# Side-chain choices in a minibinder against a bacterial HD/PDEase domain protein

The target, a bacterial HD/PDEase domain-containing protein: MLRRFPLNRDGTFIENFATENHLWLTLLALHSANKYFRGMVRDDGSQEITHATATCCGLIDREILLFVPDIPINLVDEILTVALLHDLIENTNVTVNDIGKVFGKKVAHEVDLLTKRPEHKKDIRKYYRRVGRSIVTVLVKTIDKLNVAGSIIKVAKTADRIEKQAGEARIMLPIMKRMRKKYPVFKGMLINCREAMKSILIGIDAHIEVLRENEDLKKKNERLKKRVNKFKKKKKRK

The starting minibinder, 73 residues long: MADKKEKEKKVYKKFADIALELYEIIAKRIKELKKSGSDPEEIREYKRGARFLRERLEEYFGIDIDDDDFDID

Predicted starting complex, target first:
């Protein structure tokens, strides 16, 4: 069964949740993300802050609350903090050291593990090996990829771009399987997320077939338009 | 070099401003909870949050916070 992805939730939901549960690192991270991502737009036109809050909301709404009810509160605070900050180094002048001073070395290390570096362009599996080093980074990246994969069909992107994102999501499947064995408390959550990812990937494959057929039809139409214009020019000369 | 140091100063200043703003929000909430006669344990949890932020402000940013100025006791 396809799991519900985070609906259009904003920082108000996260602020109320963090306040009610006394998640002070999370609250500090939310306010930090709001200030640093202010006005930043992603390649698809969406707001950078919305991506951060959607990842955080996905962890609150679907995965922490439903499948890990007795999770230590300090671990919840850590996971949600990392979710809010996971793109901060990648998209701003904030460094690992800056995060370490404000949020502690553990959070800083986890955000660093989630940060793509230039060397990862040549071999994306190097990036995902770093992601796989921590249960926190695996949980955050899992929700991040579920959100991206779940929305990619709605955006009219090329088949090549969609295939790239599907490929990265597929790399996460064995990582989630390994982590559910290593961390039994997260087994239910990781099984559910892995099944949701597999279901989304089936849908993405079907959508890629449609996109490639449409590209072929557009090429046929362009060729036909040129032939018609050529015929019209001949008729006009007569 | 000087450009890098200036960027580092801006990052620290922004984090300090964020922490101070949040401390003020929590202080205001503590006043509201006291006024409403809320559970003393709830008030203590918010006081813990205020102390967490004061620690960051003083220790990492060099900003002195007097809890008496914000009516946190």
């Amino acid at each position: 069964m396809l799991r519900r992805f985070p609906l259009n939730r904003d920082g108000t939901f996260i602020e109320n949740f963090a306040t009610e549960n006394h998640l002070w690192l999370t609250l500090l991270a939310l306010h930090s993300a709001n200030k640093y991502f202010r006005g930043m737009v992603r390649d698809d036109g969406s707001q950078e802050i919305t991506h951060a809050t959607a990842t955080c909301c996905g962890l609150i709404d679907r995965e922490i609350l439903l499948f890990v009810p007795d999770i230590p509160i300090n671990l919840v605070d850590e996971i949600l903090t990392v979710a809010l900050l996971h793109d901060l180094i990648e998209n701003t002048n904030v460094t690992v050291n800056d995060i370490g001073k404000v949020f502690g070395k553990k959070v800083a290390h986890e955000v660093d593990l989630l940060t793509k570096r230039p060397e990862h362009k040549k071999d994306i599996r190097k990036y995902y090996r770093r992601v796989g080093r921590s249960i926190v980074t695996v949980l955050v990246k899992t929700i991040d990829k579920l959100n991206v994969a779940g929305s990619i069909i709605k955006v009219a992107k090329t088949a090549d771009r969609i295939e790239k994102q599907a490929g990265e999501a597929r790399i996460m499947l064995p990582i989630m399987k390994r982590m559910r064995k290593k961390y039994p408390v997260f087994k239910g959550m990781l099984i559910n997320c892995r099944e949701a990812m597999k279901s989304i990937l089936i849908g993405i494959d079907a959508h890629i077939e449609v996109l490639r057929e449409n590209e072929d039809l557009k090429k046929k139409n362009e060729r036909l338009k040129k032939r018609v214009n050529k015929f019209k020019k001949k008729k006009k000369r007569k | 070099m000087a450009d890098k140091k200036e960027k580092e100063k801006k990052v620290y200043k922004k984090f300090a401003d964020i922490a101070l703003e949040l401390y003020e929000i929590i202080a205001k909430r503590i006043k509201e909870l006291k006024k409403s006669g809320s559970d003393p344990e709830e008030i203590r949890e918010y006081k813990r949050g205020a102390r967490f932020l004061r620690e960051r402000l003083e220790e990492y940013f060099g900003i002195d916070i007097d809890d008496d100025d914000f009516d946190i006791d």

The site is mostly helical. It includes a hydrophobic stretch of the target, W24, L27 and L28, with H22 on an adjoining loop, and a patch formed by Y36, V94, V102 and F103. The target's K35, D98 and K101 add charge. Binder helix 1 runs from the Y36 patch toward W24, while helix 2 reaches from H22 to V102.

All structures and binding changes described here come from computation, and none has been measured. Each design mutates the incumbent, the best sequence so far, and is compared with it.

## Design 1: F15W, A19L, R48I

The predicted effect of F15W, A19L and R48I is negative. On binder helix 1, F15 sits among the target's Y36, V94, V102 and F103. Tryptophan keeps these neighbours, reaches L88, D98 and I99, and hydrogen-bonds to S32. Binder L19 meets target L28 more fully than alanine does, while position 48 only grazes target W24 with either side chain. The added contacts do not explain the loss, though the larger ring may crowd its pocket. The starting sequence remains the incumbent.

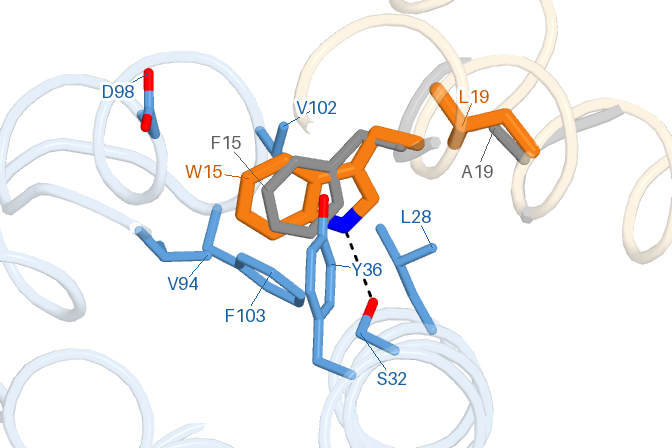
F15W and A19L with target L28, S32, Y36, V94, V102 and F103; old side chains are gray, new ones orange and target residues blue. In every panel, a dashed line is a polar contact in that particular model; some don't hold up in repeat predictions, and the text doesn't count them.

## Design 2: A19L, I25E, F52N

With A19L, I25E and F52N, the binder outperforms the incumbent in silico. Binder L19 again rests against target L28, a natural hydrophobic pairing. Position 25 trades a marginal contact with target H31 for a negative charge near target E15, and on helix 2, asparagine gives up the contacts of F52 with target W24, L25 and L28. Both look costly, making leucine a plausible but unisolated source of the gain. All three mutations are carried forward.

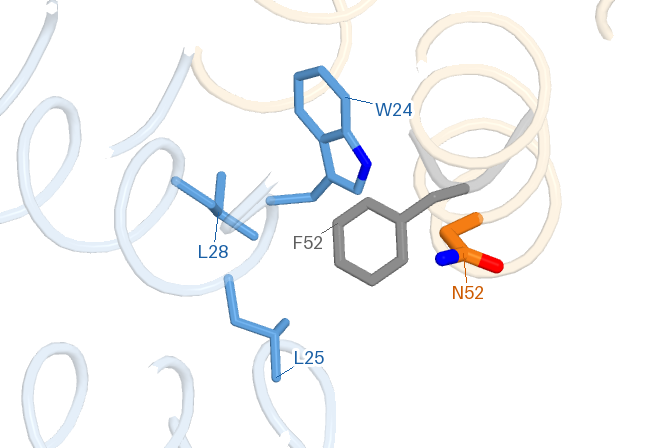
F52N with target W24, L25 and L28.

## Design 3: E21D, E45F

E21D and E45F are predicted to weaken binding sharply. In the incumbent, binder E21 forms a salt bridge with target K35, and binder E45 lies against target H22 and makes a backbone hydrogen bond with W24. One mutation shortens an acid and the other replaces an acid with a bulky ring. The variant cannot be placed reliably on the target, so its new contacts are unknown, and it is dropped.

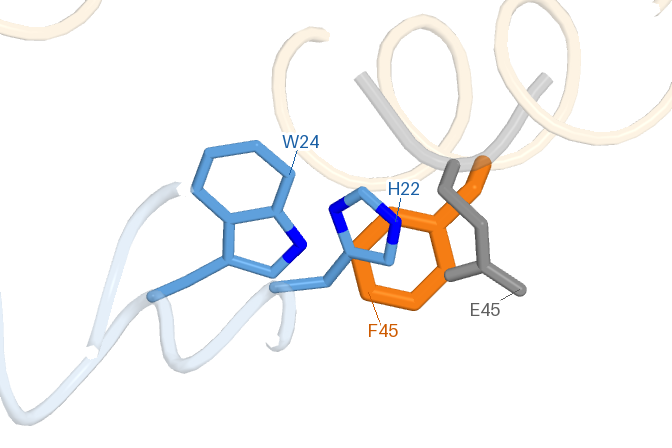
E45F with target H22 and W24.

## Design 4: I18L, L22Y

The pair I18L and L22Y underperforms badly in silico. Both positions lie on helix 1, where I18 touches target H31, S32 and K35, and L22 touches target L27 and L28. Leucine moves the branch point at 18, while tyrosine adds bulk and a hydroxyl at 22. Either could disturb a close fit, but no trustworthy binding mode emerges to show which.

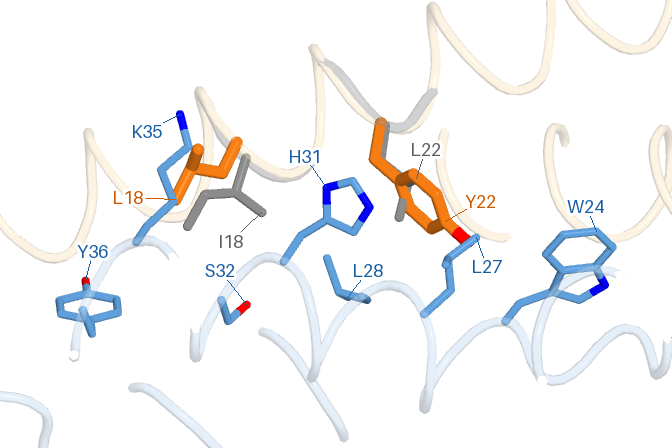
I18L and L22Y laid onto the incumbent's pose, with target W24, L27, L28, H31, S32, K35 and Y36.

## Design 5: V11I, E42Q, Y46W

Together, V11I, E42Q and Y46W are predicted to be strongly deleterious. Binder V11 nestles against target N93, V94 and D98, with a backbone hydrogen bond to Y36. On helix 2, E42 hydrogen-bonds to target H22, and Y46 covers target T19, H22 and W24. These seemingly conservative mutations enlarge two side chains and remove a charge. Crowding is possible, but the modelled complex is too uncertain to locate the problem.

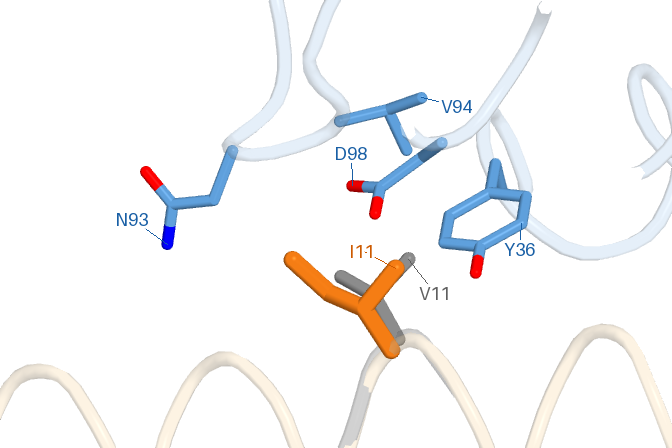
V11I with target Y36, N93, V94 and D98.

## Design 6: I18T, L22F, E42L

For I18T, L22F and E42L, the predicted effect is strongly negative. Threonine offers less hydrophobic surface to target H31, S32 and K35, phenylalanine brings a ring to where binder L22 meets target L27 and L28, and leucine cannot reproduce the side-chain hydrogen bonding of E42 at target H22. Again the binder's placement is unresolved. With design 4, this suggests that position 18, position 22 or both are sensitive to shape.

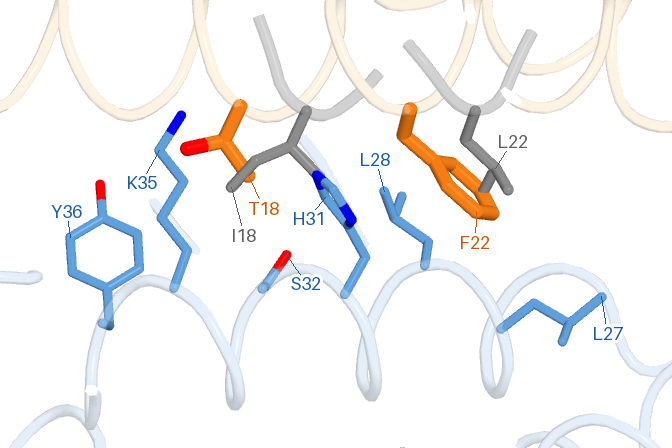
I18T and L22F with target L27, L28, H31, S32, K35 and Y36.

## Design 7: Y12H, K14D, E21D

Y12H, K14D and E21D are predicted to strengthen binding. Binder position 12 has no lasting target contact before or after. D14 keeps the contact with target Y36 and forms a salt bridge with target K35, which binder D21 leaves for target L2. Binder V11 also gains a contact with Y36, and F15 a backbone hydrogen bond to it.

The salt bridge thus moves along helix 1, and replacing a lysine near K35 with an acid plausibly helps. Since E21D is tolerated here, E45F becomes the likelier problem in design 3, although D14 may be compensating. This design becomes the incumbent.

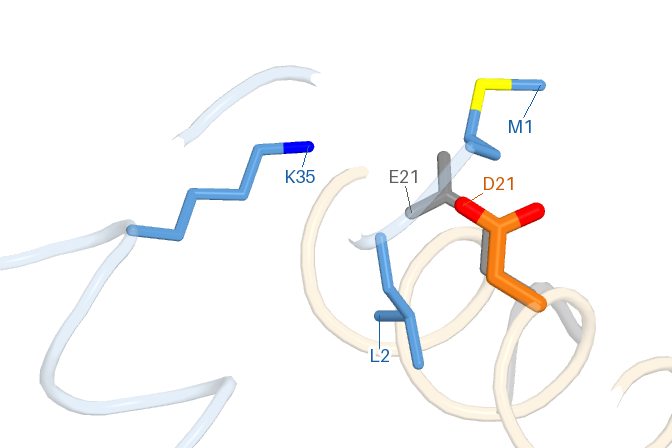
E21D with target M1, L2 and K35.

## Design 8: E45L, Y46H, Y60F

The combination of E45L, Y46H and Y60F is predicted to be neutral. Binder L45 still touches target H22 but loses the backbone hydrogen bond with W24. H46 keeps target W24 and lets go of H22, while F60 meets target K101 as tyrosine does, suggesting that the hydroxyl matters little. Elsewhere, gains at target L2 and T19 accompany losses at N93, V94 and Y36. The incumbent stays.

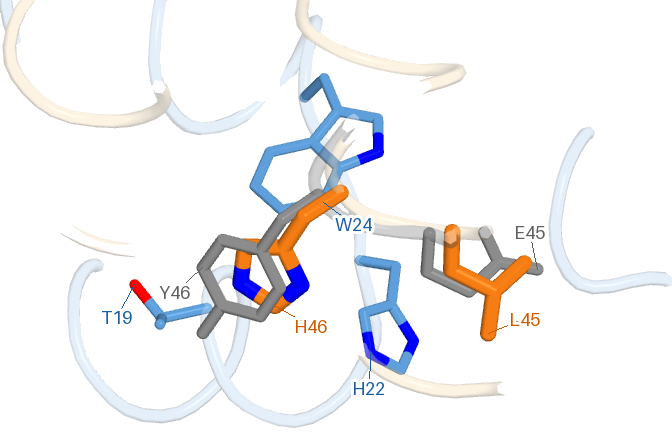
Y46H and E45L with target T19, H22 and W24.

## Design 9: D21P, I26T

Introducing D21P and I26T has a large negative predicted effect. Binder position 21 shifts from target L2 to R3, and T26 still touches target W24, though with a smaller, more polar side chain. Further back, binder V11 and F15 lose the interactions with target Y36 gained in design 7. Proline lacks the amide hydrogen needed within a helix, so distortion of helix 1 is a reasonable inference. Neither mutation is kept.

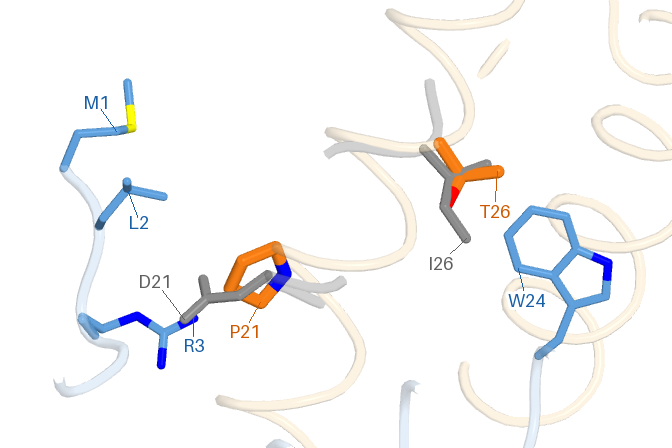
D21P and I26T with target M1, L2, R3 and W24.

## Design 10: Y46F, G49M

Y46F with G49M is predicted to be beneficial. Binder position 46 moves from target H22 and W24 to T19 and H22. Methionine lies against H22 and W24, where glycine offers only a glancing contact with W24. Binder N52, L53 and R56 now meet that tryptophan too, while I26 loses its hold on it and the backbone hydrogen bonds at E45 and F15 disappear.

Methionine probably fills empty space, and it suits a helix better than glycine, but the two mutations are not tested separately. Both enter the incumbent.

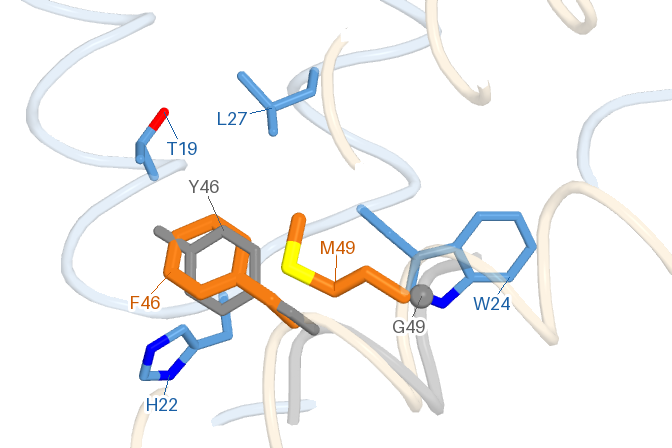
Y46F and G49M with target T19, H22, W24 and L27.

## Design 11: I26E, F46L, N52D

With I26E, F46L and N52D, predicted binding is much weaker. Binder L46 loses target T19 and scarcely reaches H22, D52 draws away from target W24, and position 26 remains at the fringe of target L27. Less coverage by helix 2 and new charges beside hydrophobic surface could both contribute. The incumbent is unchanged.

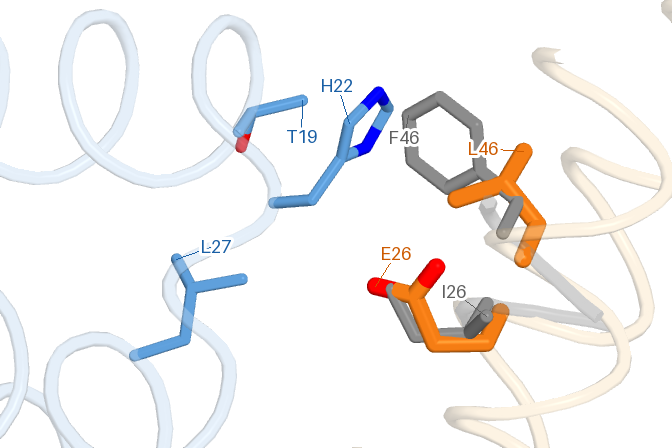
F46L and I26E with target T19, H22 and L27.

## Design 12: E45K, D69K

In silico, E45K and D69K perform about as well as the incumbent. Binder K45 lies against target H22 just as glutamate does, and loop position 69 stays clear of the target. Given the similar result with leucine in design 8, the contact at 45 seems to depend little on charge. The mutations are not adopted.

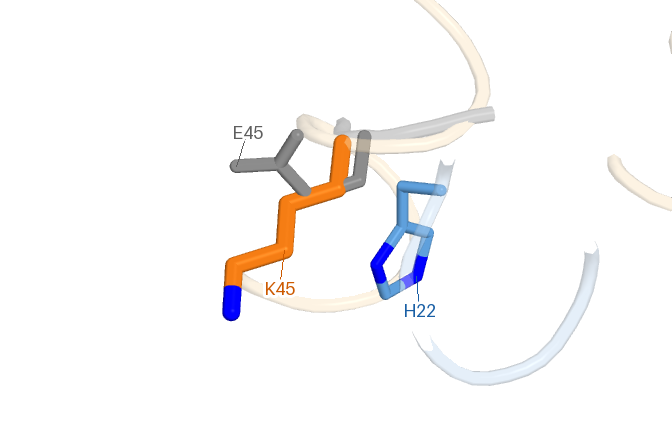
E45K with target H22.

## Design 13: K7G, L22K

K7G and L22K are predicted to be highly deleterious. Glycine nearly abolishes the contact of binder K7 with target N93 and may loosen helix 1. Binder L22 touches target L2, L27 and L28, but lysine retains only L28. Binder F15 exchanges target F103 for D98, and D21 loses L2, although L53 gains L28. A charge in a hydrophobic seat is a likely cost, and the design is set aside.

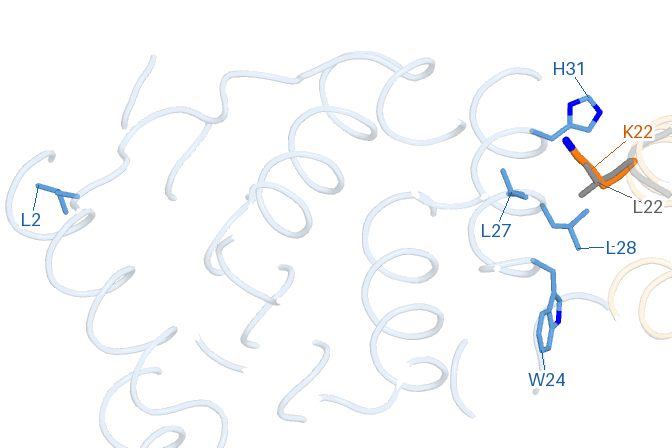
L22K with target L2, W24, L27, L28 and H31.

## Design 14: F15W, L53Q, F61P

The design carrying F15W, L53Q and F61P underperforms by a wide margin in silico. It enlarges the ring in the target's Y36 pocket, makes the contact of binder position 53 with target W24 more polar, and puts proline in helix 2 where F61 touches target V102. No dependable complex is obtained, and any of the three could be responsible.

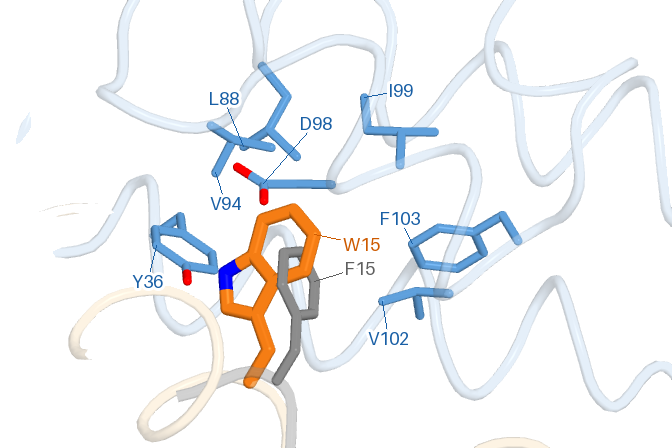
F15W laid onto the incumbent's pose, with target Y36, L88, V94, D98, I99, V102 and F103.

## Design 15: D17Q, F61R

D17Q and F61R leave predicted binding essentially unchanged. Binder position 17 has no persistent target partner in either form. R61 gives up target V102, but binder Y60 takes over that contact, which may explain why the ring at 61 is dispensable. The incumbent is retained.

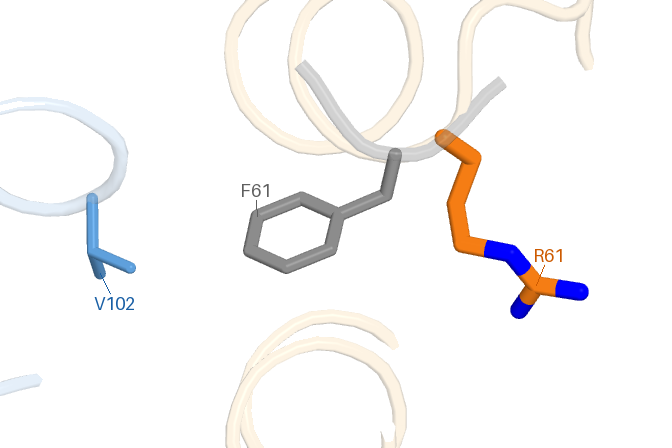
F61R with target V102.

## Design 16: F15N, L22N, E25F

The predicted effect of F15N, L22N and E25F is severely negative. Small polar asparagines replace the binder's hydrophobic contacts with target Y36, V94, V102 and F103 at position 15, and with target L2, L27 and L28 at position 22. E25F removes an acid that sits near target E15 but also, in the incumbent, touches L2 and forms a salt bridge with R3. The variant has no well-defined placement, as might be expected from losing these anchors together.

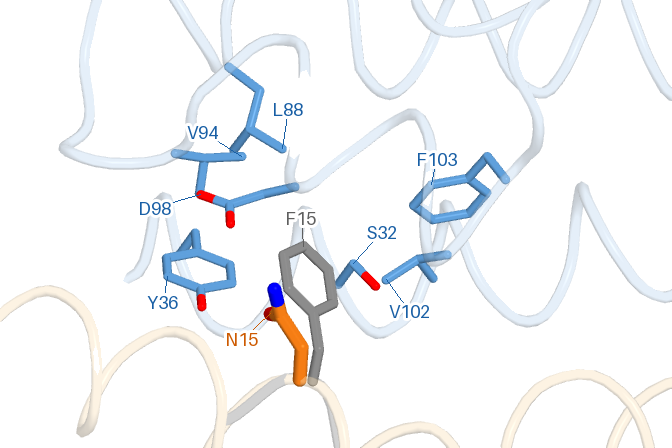
F15N laid onto the incumbent's pose, with target S32, Y36, L88, V94, D98, V102 and F103.

## What the target asks of a binder

Design 10 is the best overall: MADKKEKEKKVHKDFADILLDLYEEIAKRIKELKKSGSDPEEIREFKRMARNLRERLEEYFGIDIDDDDFDID

It carries Y12H, K14D, A19L, E21D, I25E, Y46F, G49M and F52N. It far outperforms the starting binder in silico, and its interface is modelled with confidence.

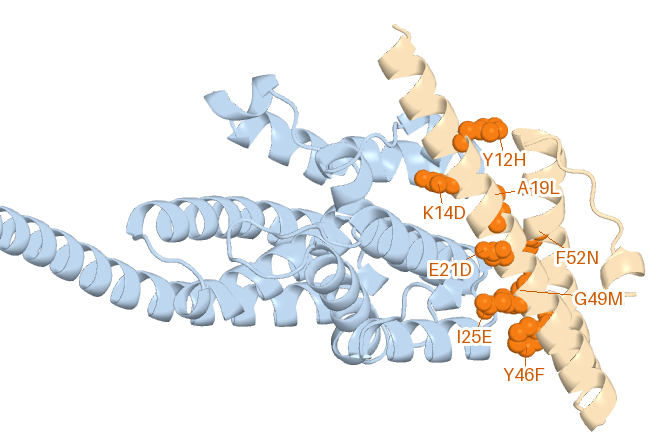
The final complex, with the target pale blue, the binder pale orange and side chains that differ from the start as orange spheres.

Because mutations come in groups, single-position preferences are inferences. On binder helix 1, the predictions favor phenylalanine at 15 for the target's Y36, V94, V102 and F103 pocket, flanked by V11 and I18, and leucines at 19 and 22 against target L28. Acids at binder positions 14 and 25 pair with target K35 and R3.

On helix 2, they favor hydrophobic cover for target H22 and W24 from F46, M49 and L53. Binder E42 hydrogen-bonds to H22, and R56 to the backbone of target V102. Positions 17, 45, 61 and 69 appear tolerant of changes in charge.

The predictions argue against tryptophan or asparagine at binder position 15, aromatic or polar residues at 22, phenylalanine at 45, new acids at 26 and 52, and proline within either helix.